A cysteine from the CxxC motif typical of thioredoxins sits at the edge of this site, on a thioredoxin family protein from Mammaliicoccus. The binder is a nanobody. All structures and outcomes here are computed predictions, and none comes from an experiment.

Target: MTKNLLFGSPTCQPCKALKEKLVDLGYEFEYVDCAETPDMAAKYGVMSTPTLIKVDENGATIKRVTGQGAAFAMAQEDK

Starting nanobody: QVQLVESGGGSVQAGGSLRLSCAASGSISIIDLFGWFRQAPGKEREGVAALITASGSTYYANSVKGRFTVSLDNAKNTVYLQMNSLKPEDTALYYCAAMRIVTLADGSLFFYYYWGQGTQVTVSA

A model of the two together, with the target as the first chain:
């Protein structure tokens, strides 16, 4: 079973906008707060927020995109 | 600029122990996290352990929890990875990493990574 990780933070305005759009789309995801868990950002080599990563059941990366626009486009294609 | 130099790798029999060291130099006061990563042949690089510099909080991959311990000696600016009860599956090239977090004007985060050259750990059955 795959899952989607949205890397963001409370201060990140484009993350807030993306999160709202993903919820409106009905896209299932786990929100990762990089301010609270910077180890998770490091684990996946996240370069900036927002970043959307699809992972397999073992946590291995299937697909990733960075930026609000690219992330929403990925979610639309995935739905 | 941050430089990281790993040492302490080598060969050991299963059940043995090794301690890796990572000497950090340069602008290290800006580093938010030190971590250890490993890459075995034919596998993706995976995070092994991390230490958040501000809180001292530590995190471990499930595969090493209870066996490995990450620590930081602030006086020596050296990060350690104590590896106990080693198994053949722990065989990999081990990297020290440092990460700096920057908050941009729109509140988004940007992560800068600094990597060491890696040190080989080989565990024989």
């Amino acid at each position: 079973m795959t899952k989607n990780l949205l890397f963001g933070s409370p201060t990140c305005q484009p993350c807030k906008a993306l999160k709202e759009k993903l919820v409106d789309l009905g896209y299932e995801f786990e929100y990762v707060d990089c301010a609270e868990t910077p180890d998770m950002a490091a684990k996946y080599g996240v370069m900036s927020t927002p970043t959307l990563i699809k992972v397999d059941e073992n946590g291995a990366t299937i697909k990733r995109v960075t930026g609000q626009g690219a992330a929403f486009a990925m979610a639309q294609e995935d739905k | 600029q941050v430089q990281l130099v790993e040492s302490g790798g080598g060969s050991v029999q299963a059940g043995g122990s090794l301690r890796l060291s990572c000497a950090a130099s340069g602008s290290i006061s800006i580093i938010d996290l030190f971590g250890w990563f490993r890459q075995a042949p034919g596998k993706e690089r995976e995070g092994v352990a991390a230490l958040i510099t501000a809180s001292g909080s530590t995190y471990y991959a499930n595969s090493v929890k209870g066996r490995f311990t990450v620590s930081l000696d602030n006086a020596k600016n050296t990060v350690y990875l104590q590896m106990n009860s080693l198994k053949p599956e722990d065989t990999a090239l081990y990297y020290c990493a440092a990460m700096r977090i920057v908050t941009l004007a729109d509140g988004s985060l940007f992560f800068y990574y600094y990597w060491g050259q890696g040190t080989q750990v080989t565990v024989s059955a």

Numbering runs sequentially along each chain, without an antibody scheme. Edited positions always belong to the nanobody, and the starting design is the first running best.

What happens with L to Y at position 33 and D to E at position 106? L33, in CDR1, touches target P38, D39 and A42, while D106, in CDR3, meets target P14 and forms a backbone hydrogen bond with Q13. Predicted binding is much weaker. No reliable pose emerges, and either larger side chain could be responsible.

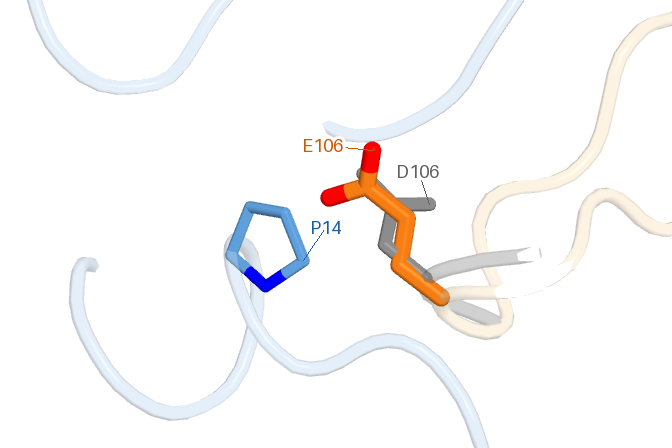
D to E at position 106 near target P14, with the old side chain gray, the new one orange and target residues blue. In every panel, a dashed line is a polar contact in that particular model; some don't hold up in repeat predictions, and the text doesn't count them.

What about L to S at position 109 with Y to I at position 113, both in CDR3? L109 touches target S9, C34 and T49, hydrogen bonding to T49 through its backbone. Y113 lies against target A42, G45, V46 and M47 and hydrogen bonds to the backbone of A41 and V46. Computed binding goes down sharply, leaving no dependable pose. Both edits shrink well-connected side chains, so their effects cannot be separated.

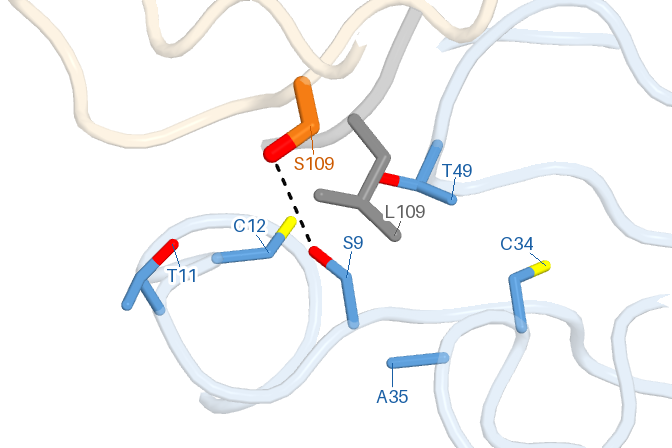
L to S at position 109, with target S9, C34 and T49.

How do G to R at position 107 and F to R at position 110 fare? In CDR3, G107's backbone hydrogen bonds to target T11 and C12, and F110 rests on target S48. Predicted binding is improved, and this becomes the running best. R107 leans on T11 without glycine's hydrogen bonds, R110 still meets S48, and nanobody S108 leaves C12. The contacts don't explain the gain or assign it to either arginine.

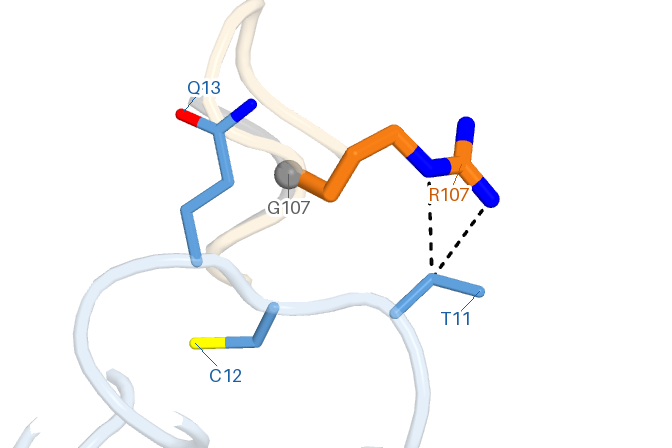
G to R at position 107, with target T11, C12 and Q13.

What does Y to I at position 113 do alone? The tyrosine spans target A41, A42 and G45 to M47. The edit is predicted to be strongly deleterious, with no trustworthy pose. Isoleucine lacks both the flat ring and the hydroxyl that presumably reaches the target's backbone.

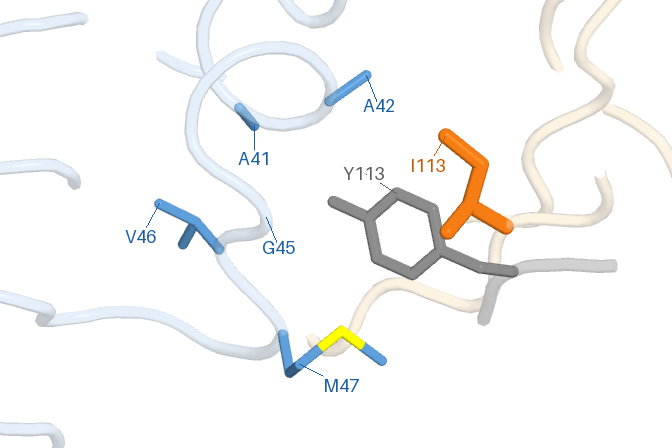
Y to I at position 113, with target A41, A42, G45, V46 and M47.

And L to R at position 109? Here the leucine touches target C34 and T49. The modelled interaction gets much weaker, and the complex cannot be placed with confidence. A long, charged side chain probably suits this uncharged patch poorly.

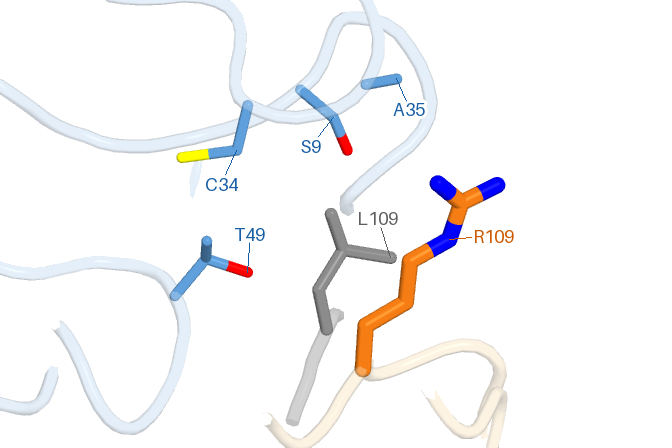
L to R at position 109, laid onto the earlier design's pose, with target S9, C34, A35 and T49.

What follows from F to M at position 111? This CDR3 ring nestles among target C34, A41 and V46 to T49, with a backbone hydrogen bond to M47. Predicted binding is essentially unchanged, and the running best keeps phenylalanine. Methionine loses A41 and T49 but holds the rest, suggesting that a flexible hydrophobic chain can stand in for the ring.

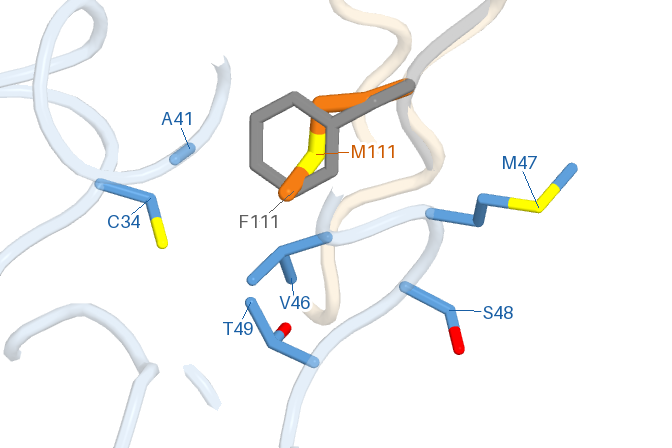
F to M at position 111, with target C34, A41 and V46 to T49.

What comes of D to Q at position 106 with L to T at position 109? D106 meets target Q13 and P14, and L109 meets target C34 and T49. Computed binding falls steeply, and no credible pose results. Shorter, more polar threonine may replace leucine badly, though this design cannot isolate it.

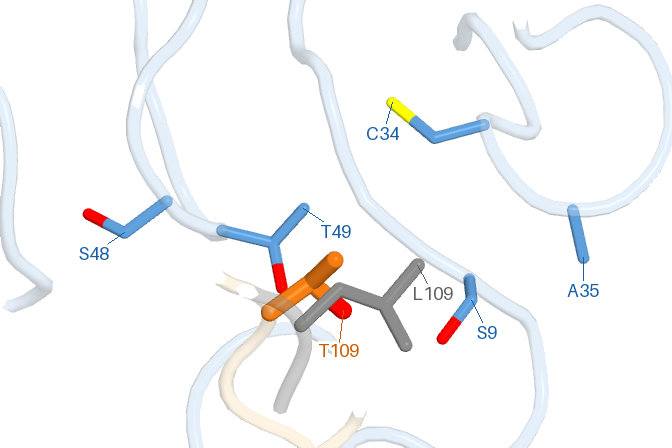
L to T at position 109, laid onto the earlier design's pose, with target S9, C34, S48 and T49.

How does L to F at position 33 turn out? The leucine sits against P38, D39 and A42 of a target helix. Predicted binding is far weaker. Phenylalanine keeps P38 and D39 but loses A42, and nanobody Y113 stops pressing against target V46. The ring may be too bulky to let its neighbors settle.

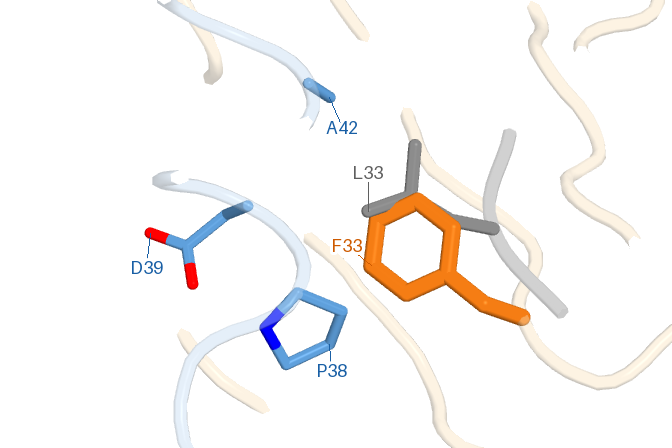
L to F at position 33, with target P38, D39 and A42.

What is the effect of I to T at position 101? This CDR3 isoleucine only grazes target P38. Computed binding goes down. Threonine makes no lasting target contact. So little is lost at the interface that isoleucine may matter more for supporting its own loop.

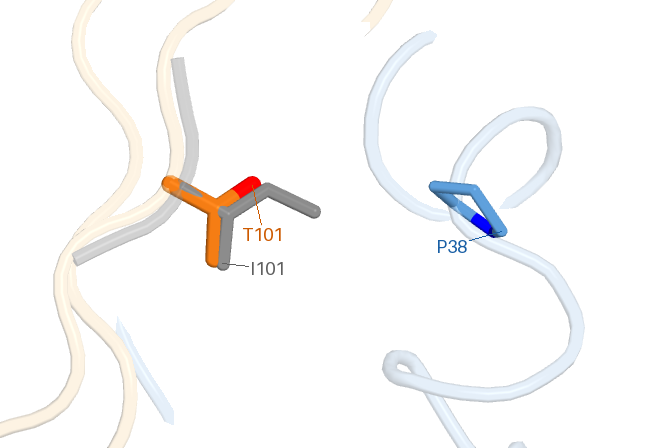
I to T at position 101, with target P38.

What about Y to N at position 113? The tyrosine lies along target A42 and G45 to M47, hydrogen bonding to A41 and V46. The modelled interaction gets far weaker, with no convincing pose. Asparagine can form hydrogen bonds, but probably lacks the reach and surface needed here.

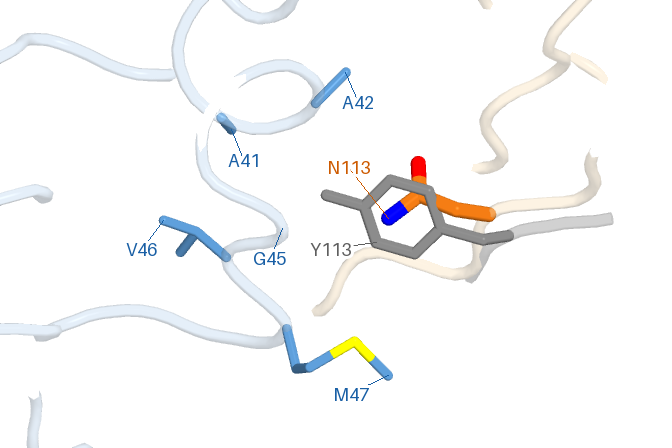
Y to N at position 113, with target A41, A42, G45, V46 and M47.

What happens with R to G at position 110? The arginine's partner is target S48. Predicted binding is greatly reduced, and the pose is uncertain. Since phenylalanine and arginine both allow a defined complex, glycine may leave S48 uncovered or loosen the backbone between nanobody L109 and F111.

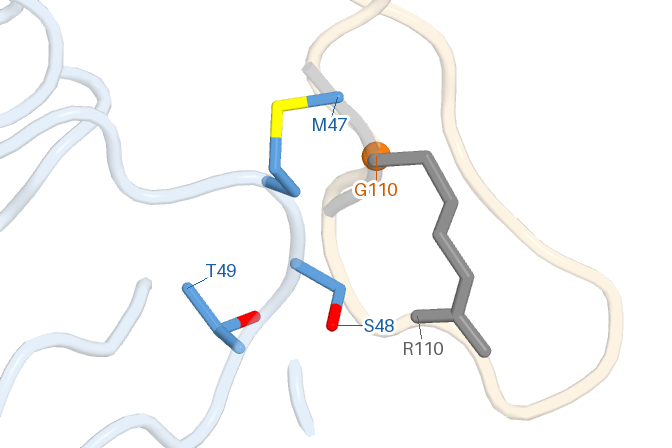
R to G at position 110, with target M47, S48 and T49.

How does Y to H at position 59 fare? This CDR2 tyrosine rests against target D39. Predicted binding is stronger, making this the running best. Histidine touches the same aspartate. Its ring can carry positive charge and may suit an acidic neighbor better, although no new bond appears.

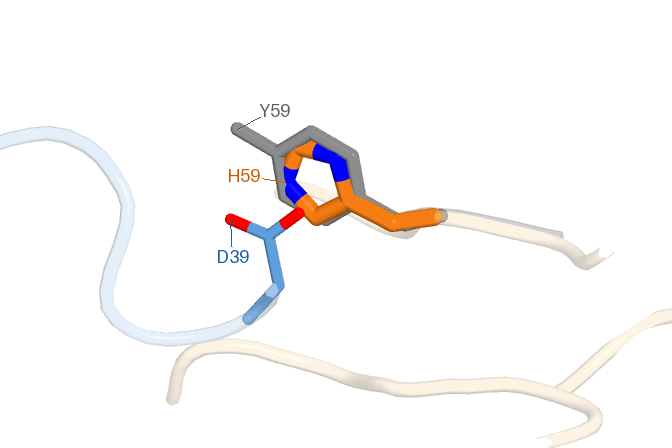
Y to H at position 59, with target D39.

And H to P at position 59 with Y to W at position 113? H59 touches target D39, while Y113 spans target A41, A42 and G45 to M47. The pair is predicted to be highly deleterious. Proline still meets D39, but tryptophan keeps only A42 and loses the hydrogen bonds. Nanobody F37 and M99 also leave A42. Tryptophan may fit poorly, or proline may distort its strand.

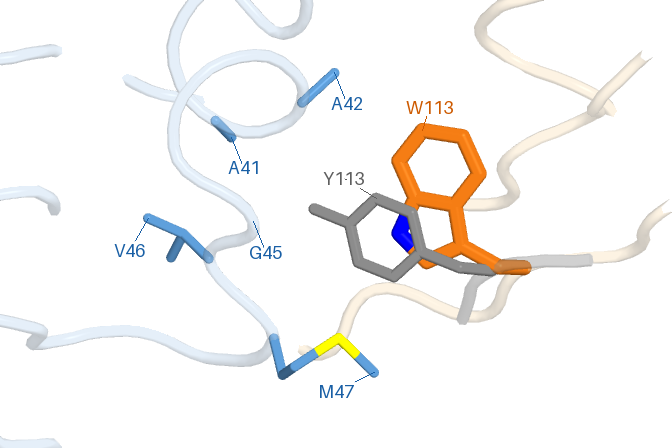
Y to W at position 113, with target A41, A42, G45, V46 and M47.

What does L to G at position 33 do? The leucine covers target P38, D39 and A42. Computed binding drops heavily. Glycine has no stable contact, and nanobody H59 trades D39 for a hydrogen bond to the backbone of target E36. Nanobody M99 loses A42 and L109 loses C34. With phenylalanine also costly, this spot seems to need a medium-sized side chain.

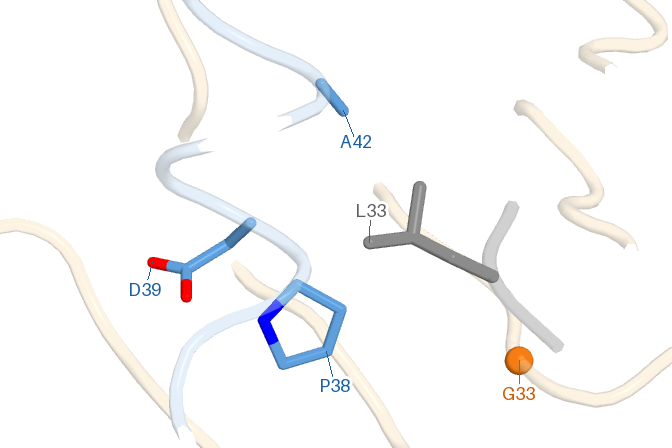
L to G at position 33, with target P38, D39 and A42.

What about D to Q at position 106 alone? The aspartate touches target Q13 and P14, with a backbone hydrogen bond to Q13. The edit is predicted to be roughly neutral and is not carried forward. Glutamine loses P14 but keeps the bond, so the charge seems dispensable. This points toward threonine at 109 as the problem in the earlier pairing.

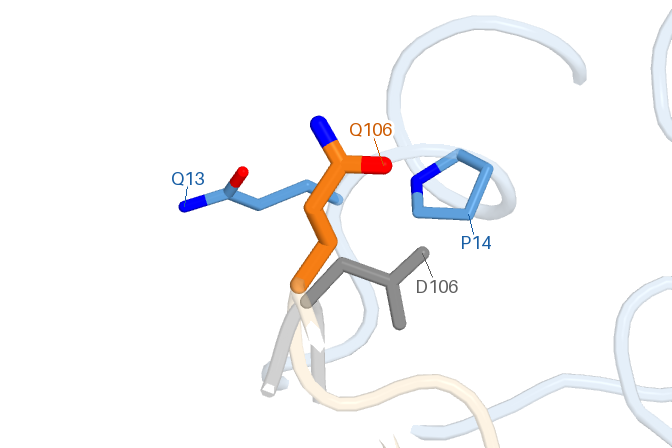
D to Q at position 106, with target Q13 and P14.

What follows from F to A at position 111 with Y to N at position 113? Together these rings cover target C34, A41, A42 and G45 to T49. Predicted binding is much weaker, and no firm pose is found. Asparagine was already very costly alone, so alanine's share remains unknown.

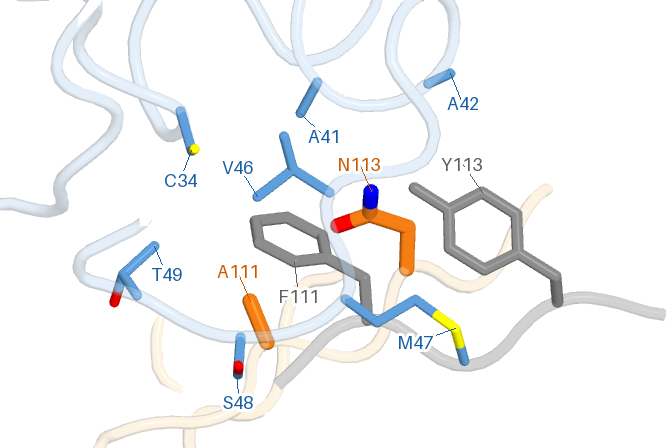
F to A at position 111 and Y to N at position 113, with target C34, A41, A42 and V46 to T49.

How does H to R at position 59 turn out? The histidine lies against target D39. The modelled interaction gets stronger, and this design becomes the running best. Arginine keeps the contact and adds a salt bridge to D39, which likely outweighs nanobody L109 slipping away from target C34.

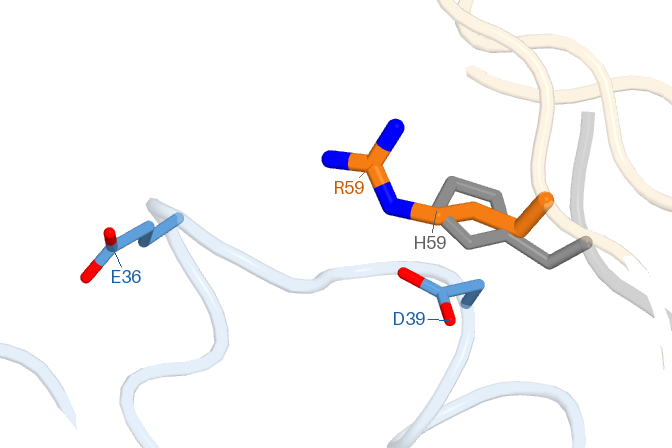
H to R at position 59, with target E36 and D39.

What comes of L to V at position 109? The leucine rests on target T49 and hydrogen bonds to it through its backbone. Computed binding goes down markedly. Valine keeps the bonds but shifts its packing from T49 to target S9, and nanobody S108 loses target P14. Leucine's length and shape seem to matter beyond hydrophobicity alone.

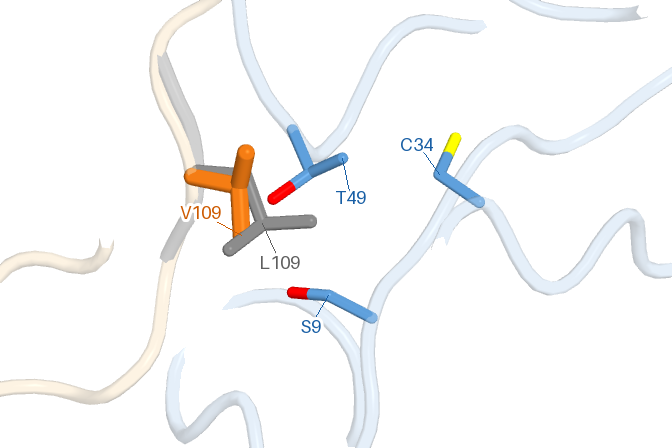
L to V at position 109, with target S9, C34 and T49.

The best design overall carries Y to R at position 59, G to R at position 107 and F to R at position 110. Its predicted binding is far stronger than the start's, with a confidently modelled interface in which R107 also hydrogen bonds to target T11.

Final nanobody: QVQLVESGGGSVQAGGSLRLSCAASGSISIIDLFGWFRQAPGKEREGVAALITASGSTRYANSVKGRFTVSLDNAKNTVYLQMNSLKPEDTALYYCAAMRIVTLADRSLRFYYYWGQGTQVTVSA

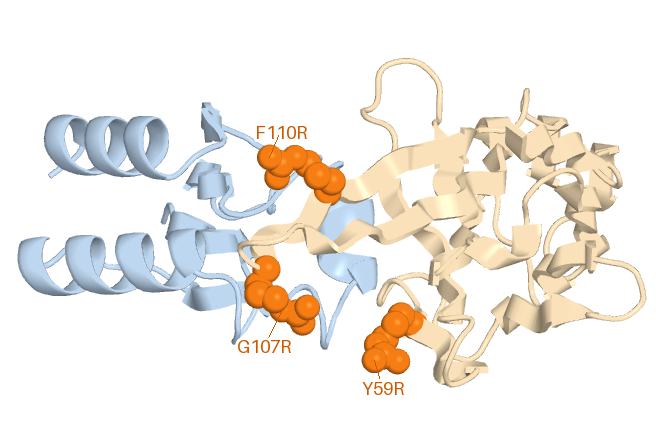
The final complex, with the target pale blue, the nanobody pale orange and side chains that differ from the start as orange spheres.

So what does this target want? The predictions favor a CDR3 that hydrogen bonds to the backbone of target Q13, M47 and T49. They favor leucine at nanobody position 109, a large hydrophobic side chain such as phenylalanine or methionine at 111, and tyrosine at 113, whose ring and hydroxyl suit the groove from target A41 to M47. Against the helix bearing target P38 and D39, they favor leucine at 33, isoleucine at 101 and a positively charged arginine at 59. Arginines at 107 and 110 are favored as a pair, while 106 tolerates glutamine. They argue against enlarging or removing the side chain at 33, shortening or charging the one at 109, placing glycine at 110, and giving up the tyrosine at 113.